Reading a minibinder against a cupin domain protein, one substitution at a time

The binder here covers a largely greasy patch on its target, a cupin domain-containing protein from Bacteroidota. Part of that patch is a helix showing alanines and methionines, part is a strand with isoleucine and leucine, and the rest is loops that add phenylalanine, proline, glutamine and serine. Polar groups are scattered around it, including exposed backbone. The binder is a 91-residue helical minibinder. No one has measured anything in the lab: the structures are modelled, and every effect below is read from how a structure prediction model scores the interface.

Target sequence: MNSPIYRFFGSMQRILMSEKETASQYDLIEGTFPPGAQSPLHVHANYSETIIVLEGQVTIYMPGQQHSLKAGESHFITRDVVHCVVNQSETSPFKAIVVASPSGFARLIRSVGICENGTNEPQQSFDMQLAAQVMAEIGDTILGPPGARPE

Starting binder sequence: MPKLSKKEKREETKEIAKEIAKLAKEFASGKISQDFAEFHLLRYYQRVNKNKLGGWEEVLELAVKLLDAKSEKEKEKIAKELEKAIEKVKQ

Computed backbone of the complex, before any changes:
Amino acid sequence: MNSPIYRFFGSMQRILMSEKETASQYDLIEGTFPPGAQSPLHVHANYSETIIVLEGQVTIYMPGQQHSLKAGESHFITRDVVHCVVNQSETSPFKAIVVASPSGFARLIRSVGICENGTNEPQQSFDMQLAAQVMAEIGDTILGPPGARPE
Amino acid sequence: MPKLSKKEKREETKEIAKEIAKLAKEFASGKISQDFAEFHLLRYYQRVNKNKLGGWEEVLELAVKLLDAKSEKEKEKIAKELEKAIEKVKQ
């Protein structure tokens, strides 16, 4: 597996398949969240998300609900549902496959993520103007920082 | 989405300018993390783009430079330049 790894909002993301490979039908993404990591509170207006847990555990918060998943379990997040993803473990990483359908999320990761390339270059910020443009195009909205919960 | 009036754009500009000035100060003093600052800066880009606010390029570029600064001396220099740029968009 020679796919680049992106640092993306405190997680590491590897794009396995996206627009070109799937004719834009879905993105297949491998994500790793270190202990205690939390996504921002956010919503995807134009695509759904399936989270399939490979290692560790995760809690998905949605309005009026929470779902704790462990390895081998999965959960479907319908588009336009506000949510966040939390690794509650203080000691163990969480690893999952994310299927985002239709394609869009991979574009955001490439726009926001910092590609790890093995150089000793100083850390740099992502292209925030491009990220904001891509988020508008794919229907993504960030509603709150890591730690925020739905409603 | 309805377009903002000239008066509404001015109010949004003042609100964002106030928030960025606070963010820059807190980041330069070490009170907030890089990730927290990047999250909020992305939201400011979203608000500027959504509302088609003009003249924000210098402010947003300086804010990014502030986040990438490696020394306290460099942070102080960029923060002063950023303050000046913020005053310009408020006019």
């Amino acid at each position: 597996m020679n796919s680049p790894i992106y640092r993306f909002f405190g997680s590491m993301q590897r794009i396995l398949m996206s627009e070109k490979e799937t004719a834009s039908q879905y993105d297949l993404i491998e994500g790793t969240f270190p202990p205690g990591a939390q996504s921002p509170l956010h919503v995807h207006a134009n695509y759904s998300e399936t989270i399939i847990v490979l290692e560790g555990q995760v809690t998905i918060y949605m309005p009026g609900q929470q779902h704790s998943l462990k390895a081998g379990e999965s959960h479907f997040i319908t588009r336009d549902v506000v949510h966040c993803v939390v690794n509650q473990s203080e000691t163990s990483p969480f690893k999952a496959i994310v299927v985002a359908s239709p394609s869009g999320f991979a574009r955001l990761i490439r726009s926001v993520g910092i590609c790890e390339n093995g150089t000793n270059e100083p850390q740099q910020s992502f292209d925030m103007q491009l990220a904001a443009q891509v988020m508008a195009e794919i229907g993504d909205t960030i509603l709150g920082p890591p730690g925020a919960r739905p409603e | 989405m309805p377009k903002l009036s000239k008066k509404e754009k001015r109010e949004e500009t003042k609100e964002i300018a106030k928030e960025i000035a606070k963010l820059a100060k807190e980041f330069a003093s070490g009170k907030i993390s890089q990730d927290f600052a990047e999250f909020h800066l992305l939201r400011y880009y979203q608000r500027v783009n959504k509302n088609k606010l003009g003249g924000w390029e210098e402010v947003l570029e300086l804010a990014v430079k502030l986040l990438d600064a490696k020394s306290e001396k460099e942070k102080e220099k960029i923060a002063k330049e950023l303050e000046k740029a913020i005053e310009k968009v408020k006019q």

In the starting model, the binder's second helix does most of the work. Its L42 sits among the target's F126, A131, A132, M135 and I142. On the same helix, E38 lies against F126 and M128, F39 against I142, G144 and P145, L41 against M128, and Y45 against M128 and Q129. From the third helix, D68 hydrogen-bonds to S125, including its backbone. Each trial changes one binder residue in the baseline, which is the best design so far.

Trial 1. The substitution is L41G, in the middle of helix 2. With L41G in place, predicted binding to the target is much weaker than for the baseline, so L41 stays. The leucine rests on the target's M128. The glycine variant gives no reliable pose, so there are no new contacts to compare. A likely reason is that glycine has no side chain to offer M128, and it also tends to loosen a helix.

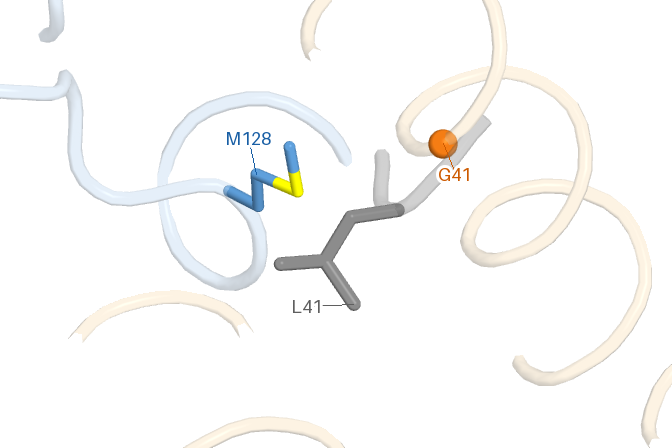
Close-up of L41G, with the old side chain in gray, the new one in orange and the target's M128 in blue. Throughout, dashed lines are the polar contacts of just the one model drawn; only those that persist from model to model count as bonds in the text.

Trial 2. The substitution is E38D, which shortens an acidic side chain on helix 2. Versus the baseline, the E38D variant is probably the stronger binder, and it becomes the new baseline. E38 touches the target's F126 and M128, while D38 touches F9 and M128. Elsewhere, L42 loses F126 and D68 loses its hydrogen bond to the S125 backbone. The charge is unchanged, so the gain may come from the shorter side chain fitting better beside F9, though the contacts alone don't prove it.

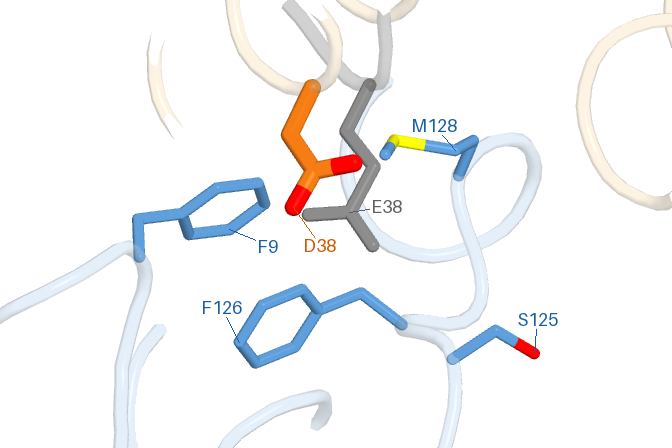
Close-up of E38D beside the target's F9, S125, F126 and M128.

Trial 3. The substitution is D35S, near the start of helix 2. Looking at D35S, the predicted binding verdict is unfavorable, and the baseline keeps D35. The aspartate only grazes the target's F9 and G10, and the serine has no lasting contact at all. Two neighbors also slip: D38 comes away from F9, and Q46 from M135. Serine is smaller and uncharged, so it probably has too little to offer at this edge.

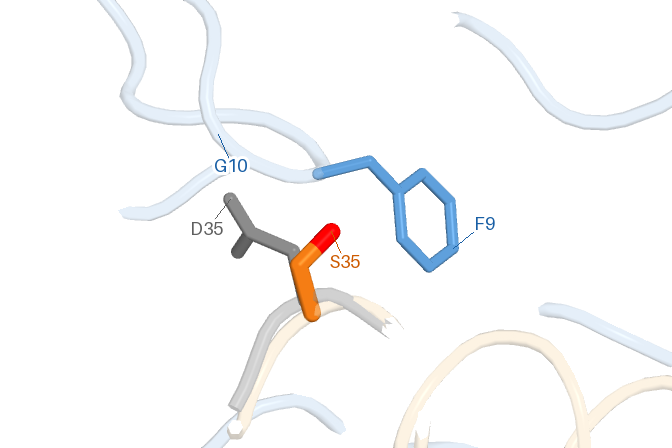
Close-up of D35S near the target's F9 and G10.

Trial 4. The substitution is D38A, at the position changed in trial 2. Following D38A, this binder is predicted to bind the target much more weakly, so D38 remains. In the baseline, D38 lies against F9 and M128. With alanine there, the model settles on no trustworthy pose. Alanine removes both the charge and most of the side chain, and either loss could be to blame; this trial can't separate them.

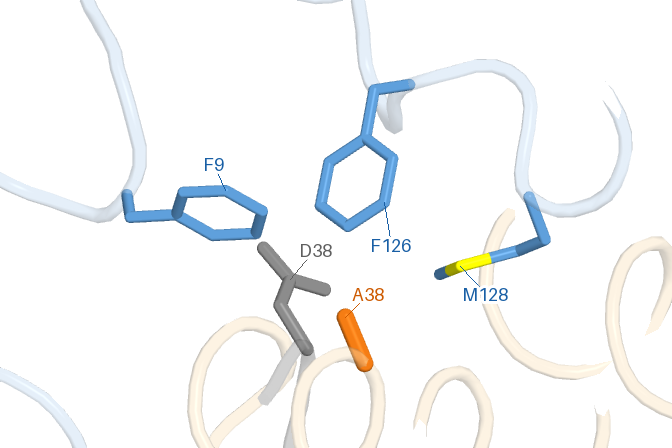
Close-up of D38A with the target's F9, F126 and M128.

Trial 5. The substitution is D35L, a second try at position 35. With D35L in place, predicted binding is about the same as for the baseline, which is kept unchanged. Leucine makes a firmer contact with the target's F9 than aspartate does, a sensible pairing of two greasy side chains. However, D38 loses F9 and Q46 loses M135, the same two losses seen with D35S. Those losses alone therefore don't account for the poorer serine result; what leucine adds at F9 may make up for them.

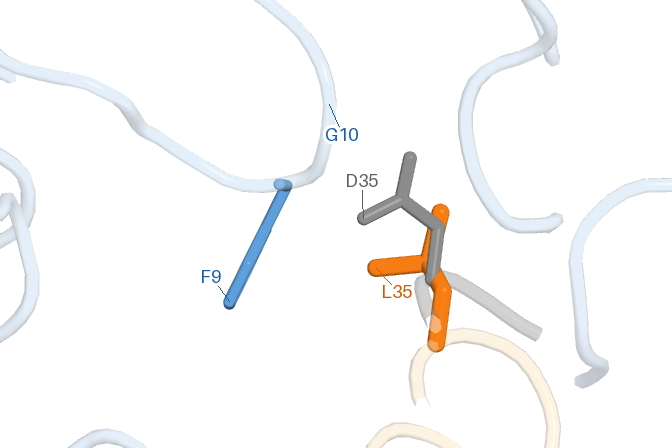
Close-up of D35L near the target's F9 and G10.

Trial 6. The substitution is Q34N, which trims one carbon from an amide side chain at the start of helix 2. Versus the baseline, the Q34N variant is probably the weaker binder, so Q34 stays. Glutamine has a marginal contact with the target's Q123, and asparagine has none. Farther along the helix, L41 also loses M128. The amide group is the same in both, so reach is the likely difference: the shorter side chain seems to fall short of Q123.

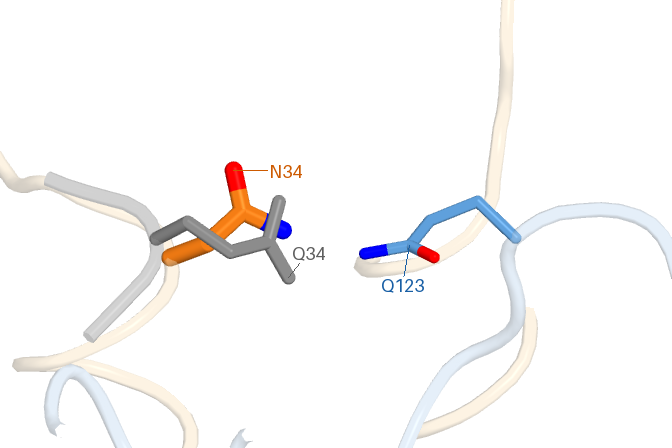
Close-up of Q34N near the target's Q123.

Trial 7. The substitution is D38S, small and polar but uncharged. Looking at D38S, the predicted binding verdict is strongly unfavorable, and D38 is retained. The serine swaps F9 and M128 for F126. Several neighbors actually gain contacts: F39 with P145, L42 with F126, and Y45 with A132, against one loss, Q46 with M135. A contact tally would not forecast this drop. The missing negative charge is a reasonable suspect.

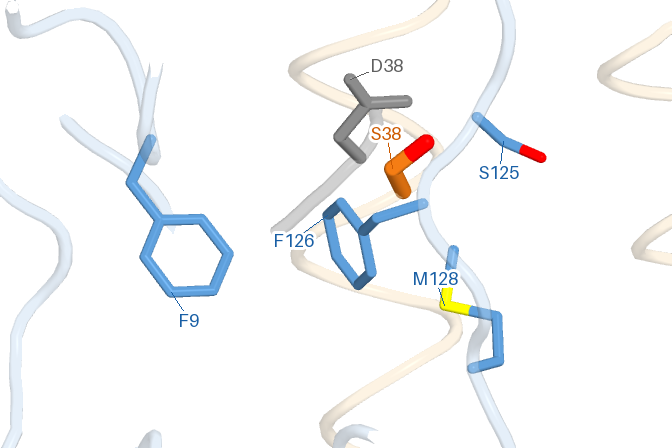
Close-up of D38S among the target's F9, S125, F126 and M128.

Trial 8. The substitution is D38V, which puts a greasy, branched side chain at the same place. Following D38V, the binder is predicted to bind much more weakly, and the baseline stands. Valine sits against the target's V112 and F126 instead of F9 and M128. Q34 moves to I114 and D35 to R7, while Y45 loses Q129 and D68 loses its hydrogen bond to S125. So many changed partners suggest that the binder has shifted on the target. Greasy contact does not seem to replace the acid here.

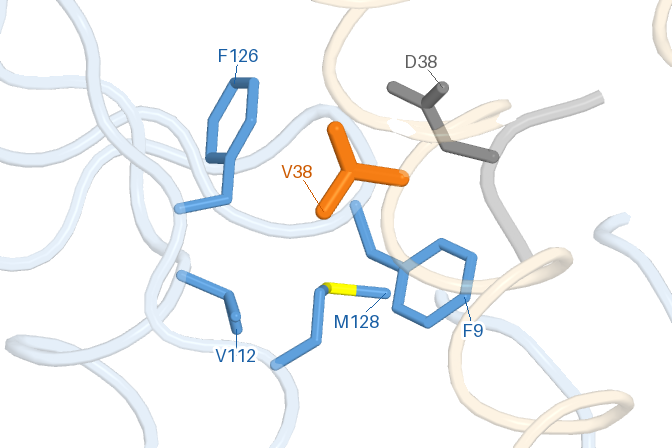
Close-up of D38V with the target's F9, V112, F126 and M128.

Trial 9. The substitution is D68E, on helix 3, lengthening an acid by one carbon. With D68E in place, predicted binding is about the same as for the baseline, which keeps its aspartate. D68 both touches and hydrogen-bonds to the target's S125; E68 keeps the touch but loses the hydrogen bond. The charge is preserved, which may be why the change is tolerated, and that one hydrogen bond does not look decisive.

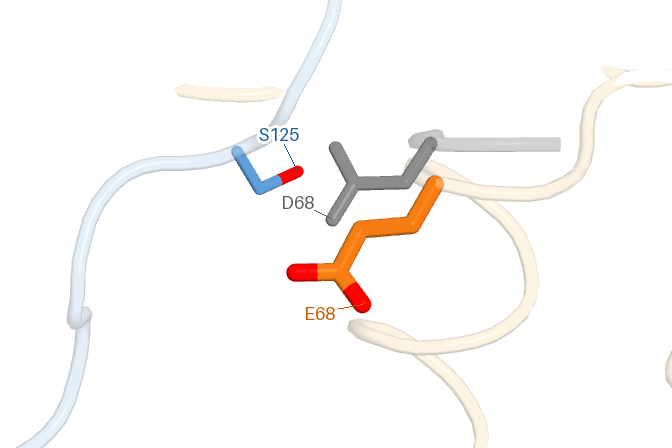
Close-up of D68E beside the target's S125.

Trial 10. The substitution is D38T, the last variant at this position. Versus the baseline, the D38T variant is probably much the weaker binder, so D38 is kept again. The contacts to F9 and M128 can't be followed, because threonine yields no dependable pose. Threonine is close to aspartate in size and is polar, but it is neutral. Together with the alanine, serine and valine results, this points to the negative charge as the feature that matters, even though the listed contacts show no positively charged partner for it.

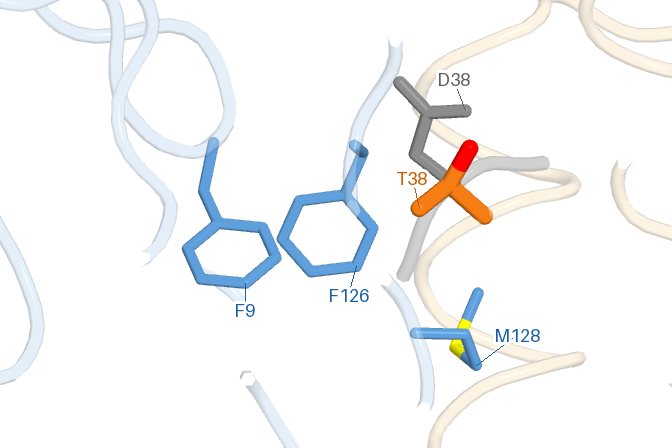
Close-up of D38T with the target's F9, F126 and M128.

Trial 11. The substitution is R43M, on helix 2, trading a charged side chain for a greasy one. Looking at R43M, the predicted binding verdict is favorable, and M43 joins the baseline. The arginine lies along the target's I142 and L143, and the methionine along I142 and G144. F39 loses I142 and L41 loses M128, so the gain is not a matter of more contacts. More plausibly, an uncharged, flexible side chain is better suited to this greasy strand.

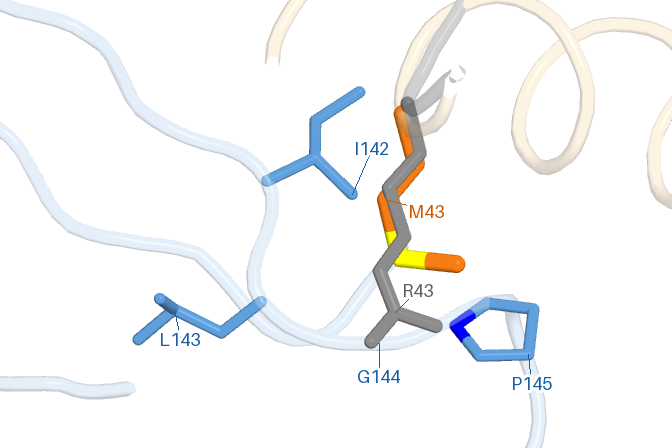
Close-up of R43M along the target's I142, L143, G144 and P145.

Trial 12. The substitution is N49V, toward the end of helix 2. Following N49V, the binder is predicted to bind the target much more weakly, and N49 stays. Both side chains only brush the target's A132. L41 regains M128 and L42 regains F126, while D38 loses F9. None of this explains so large a drop. Losing a polar amide may matter, but the contacts here don't show how.

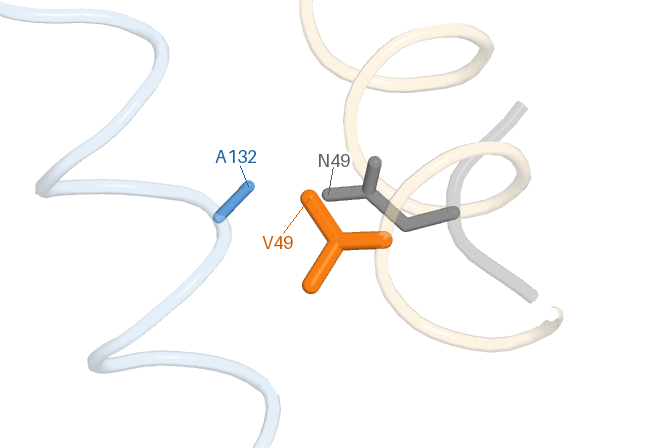
Close-up of N49V near the target's A132.

Trial 13. The substitution is L42K, at the center of the interface. With L42K in place, predicted binding is far weaker than for the baseline, so L42 is kept. The leucine is surrounded by the target's F9, M128, A131, A132, M135 and I142. For the lysine variant, no convincing pose emerges. The probable reason is simple: a positive charge is a poor match for such greasy surroundings.

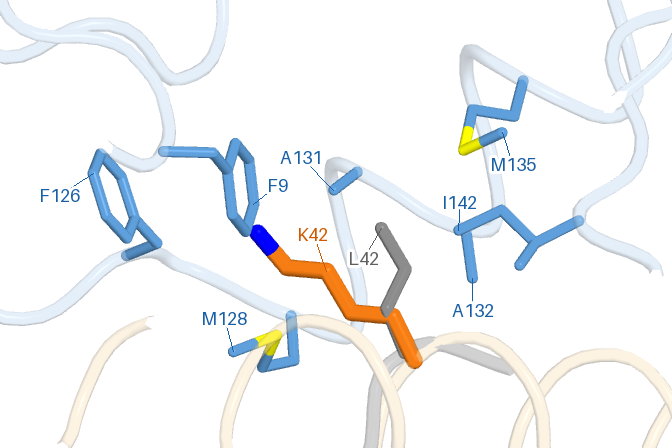
Close-up of L42K, laid onto the earlier design's pose, with the target's F9, F126, M128, A131, A132, M135 and I142.

Trial 14. The substitution is H40E, on helix 2. Versus the baseline, the H40E variant is probably the stronger binder, and E40 is carried forward. The histidine rests on the target's P145, while the glutamate only skims it. The local contact thins out as the prediction improves, so the contacts don't explain this result. The change does add a negative charge, but nothing recorded shows what that charge does.

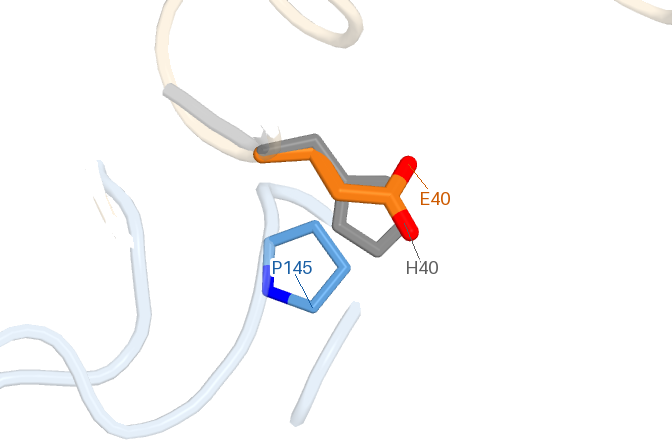
Close-up of H40E beside the target's P145.

Trial 15. The substitution is F39S, replacing a large aromatic side chain with a small polar one. Looking at F39S, the predicted binding verdict is neutral, and the baseline keeps F39. The phenylalanine touches the target's F9, P40 and P146; the serine touches F9, P40 and P145. Q34 gains Q123, and D38 trades F9 for a contact and a hydrogen bond with S125. Those gains may offset the lost aromatic bulk.

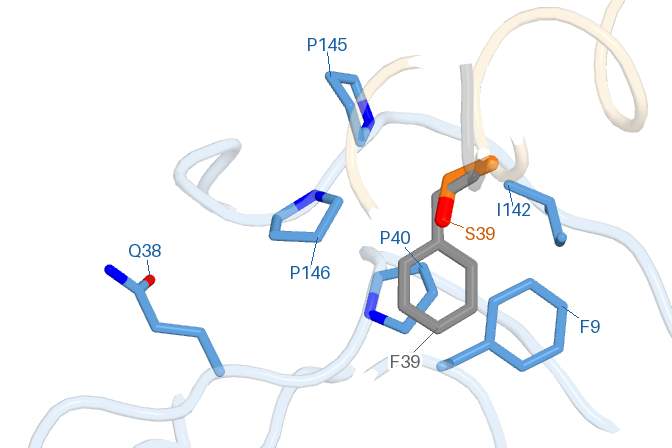
Close-up of F39S among the target's F9, Q38, P40, I142, P145 and P146.

Trial 16. The substitution is K70Y, in the loop after D68. Following K70Y, the binder is predicted to bind as strongly as before, and K70 is left in place. The lysine has only a glancing contact with the target's Q123, and the tyrosine has no stable one. With so little at stake on either side, a flat result is unsurprising.

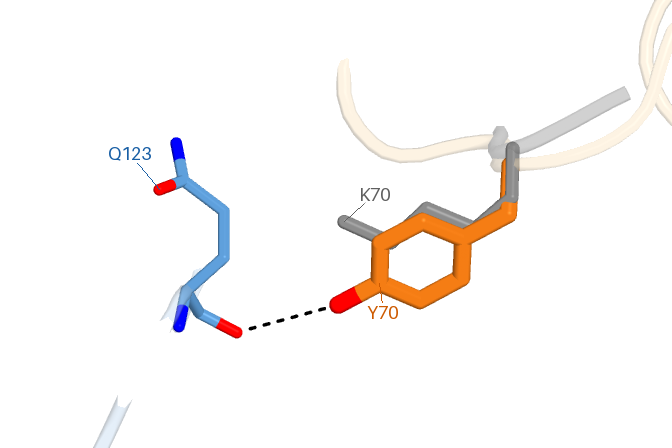
Close-up of K70Y near the target's Q123.

Trial 17. The substitution is Y45V, on helix 2, swapping an aromatic for a compact greasy side chain. With Y45V in place, binding is predicted to be stronger than for the baseline, and V45 is adopted. Both residues touch the same pair on the target, M128 and Q129. The difference shows in the neighbors: D38 gains F126, L41 gains M128, and N49 gains a hydrogen bond to Q129. The smaller side chain may let them settle closer.

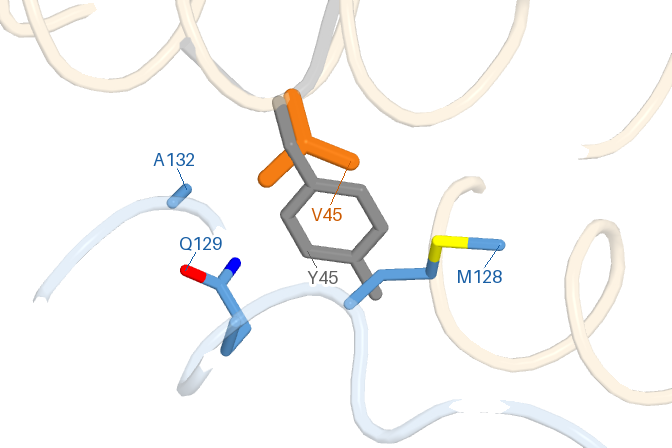
Close-up of Y45V with the target's M128, Q129 and A132.

Trial 18. The substitution is L42E, returning to the central leucine. Versus the baseline, the L42E variant is probably much the weaker binder, so L42 remains. The leucine's partners are still F9, M128, A131, A132, M135 and I142, and the glutamate variant gives no pose worth trusting. Lysine and glutamate carry opposite charges and both fare badly, which suggests that charge of either sign is unwelcome here.

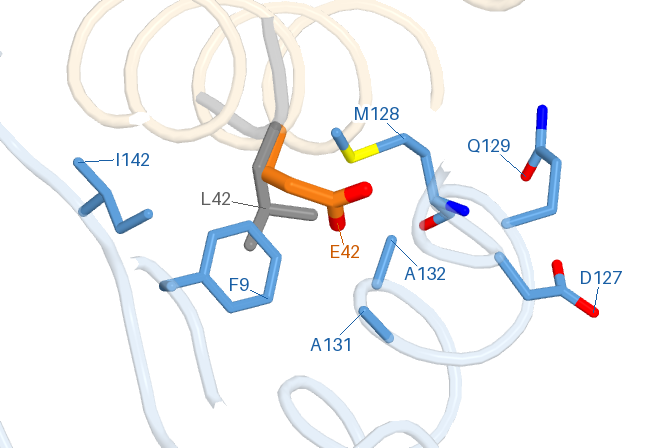
Close-up of L42E, laid onto the earlier design's pose, with the target's F9, D127, M128, Q129, A131, A132 and I142.

The overall best is the design reached in trial 17, which carries E38D, R43M, H40E and Y45V. It is predicted to bind far more strongly than the starting design, and its modelled interface is a confident one.

Final binder sequence: MPKLSKKEKREETKEIAKEIAKLAKEFASGKISQDFADFELLMYVQRVNKNKLGGWEEVLELAVKLLDAKSEKEKEKIAKELEKAIEKVKQ

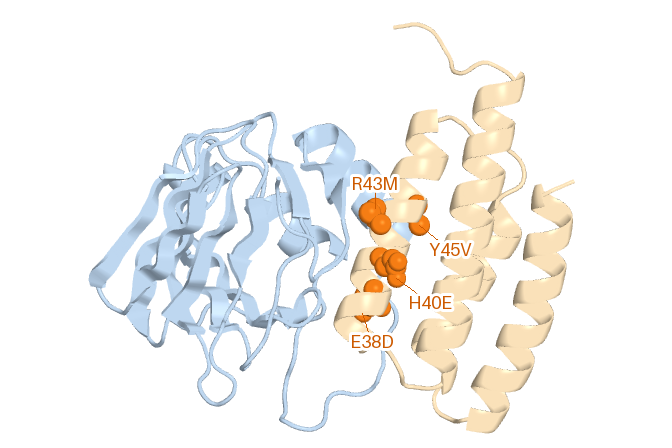
The whole final complex, with the target in pale blue, the binder in pale orange and the side chains that differ from the start as orange spheres.

What does this target want from a binder? The predictions favor a helix with a greasy center and selected polar residues around it. Position 42 carries the core: it needs an uncharged, greasy side chain such as leucine to sit among F9, M128, A131, A132, M135 and I142, and both charged replacements fail. Position 41 also wants a real side chain near M128; glycine is the only replacement tried, so the best choice there remains open.

Position 38 calls for an acid, with aspartate favored over glutamate. Alanine, serine, threonine and valine all do much worse, whether small, polar or greasy. Charge is the simplest common thread, but its partner on the target is not evident.

Along the strand, position 43 favors methionine over arginine, next to I142 and G144. At position 45, compact valine is preferred to tyrosine against M128 and Q129. Position 49 should stay asparagine rather than valine; in the final model it hydrogen-bonds to Q129, as Q46 does to the backbone of D140 and I142, though Q46 itself was never varied. Position 34 prefers glutamine's reach to asparagine's.

Other places are more forgiving. Position 39 accepts phenylalanine or serine, position 68 accepts either acid, and position 70 accepts lysine or tyrosine. Position 35 takes aspartate or leucine but not serine. Glutamate beats histidine at position 40, for reasons the contacts leave unclear.

The things to avoid are charge at the center, loss of the acid at position 38, and glycine at position 41. Contact counts also deserve caution: some variants gain neighbors and still score worse, while others lose them and score better.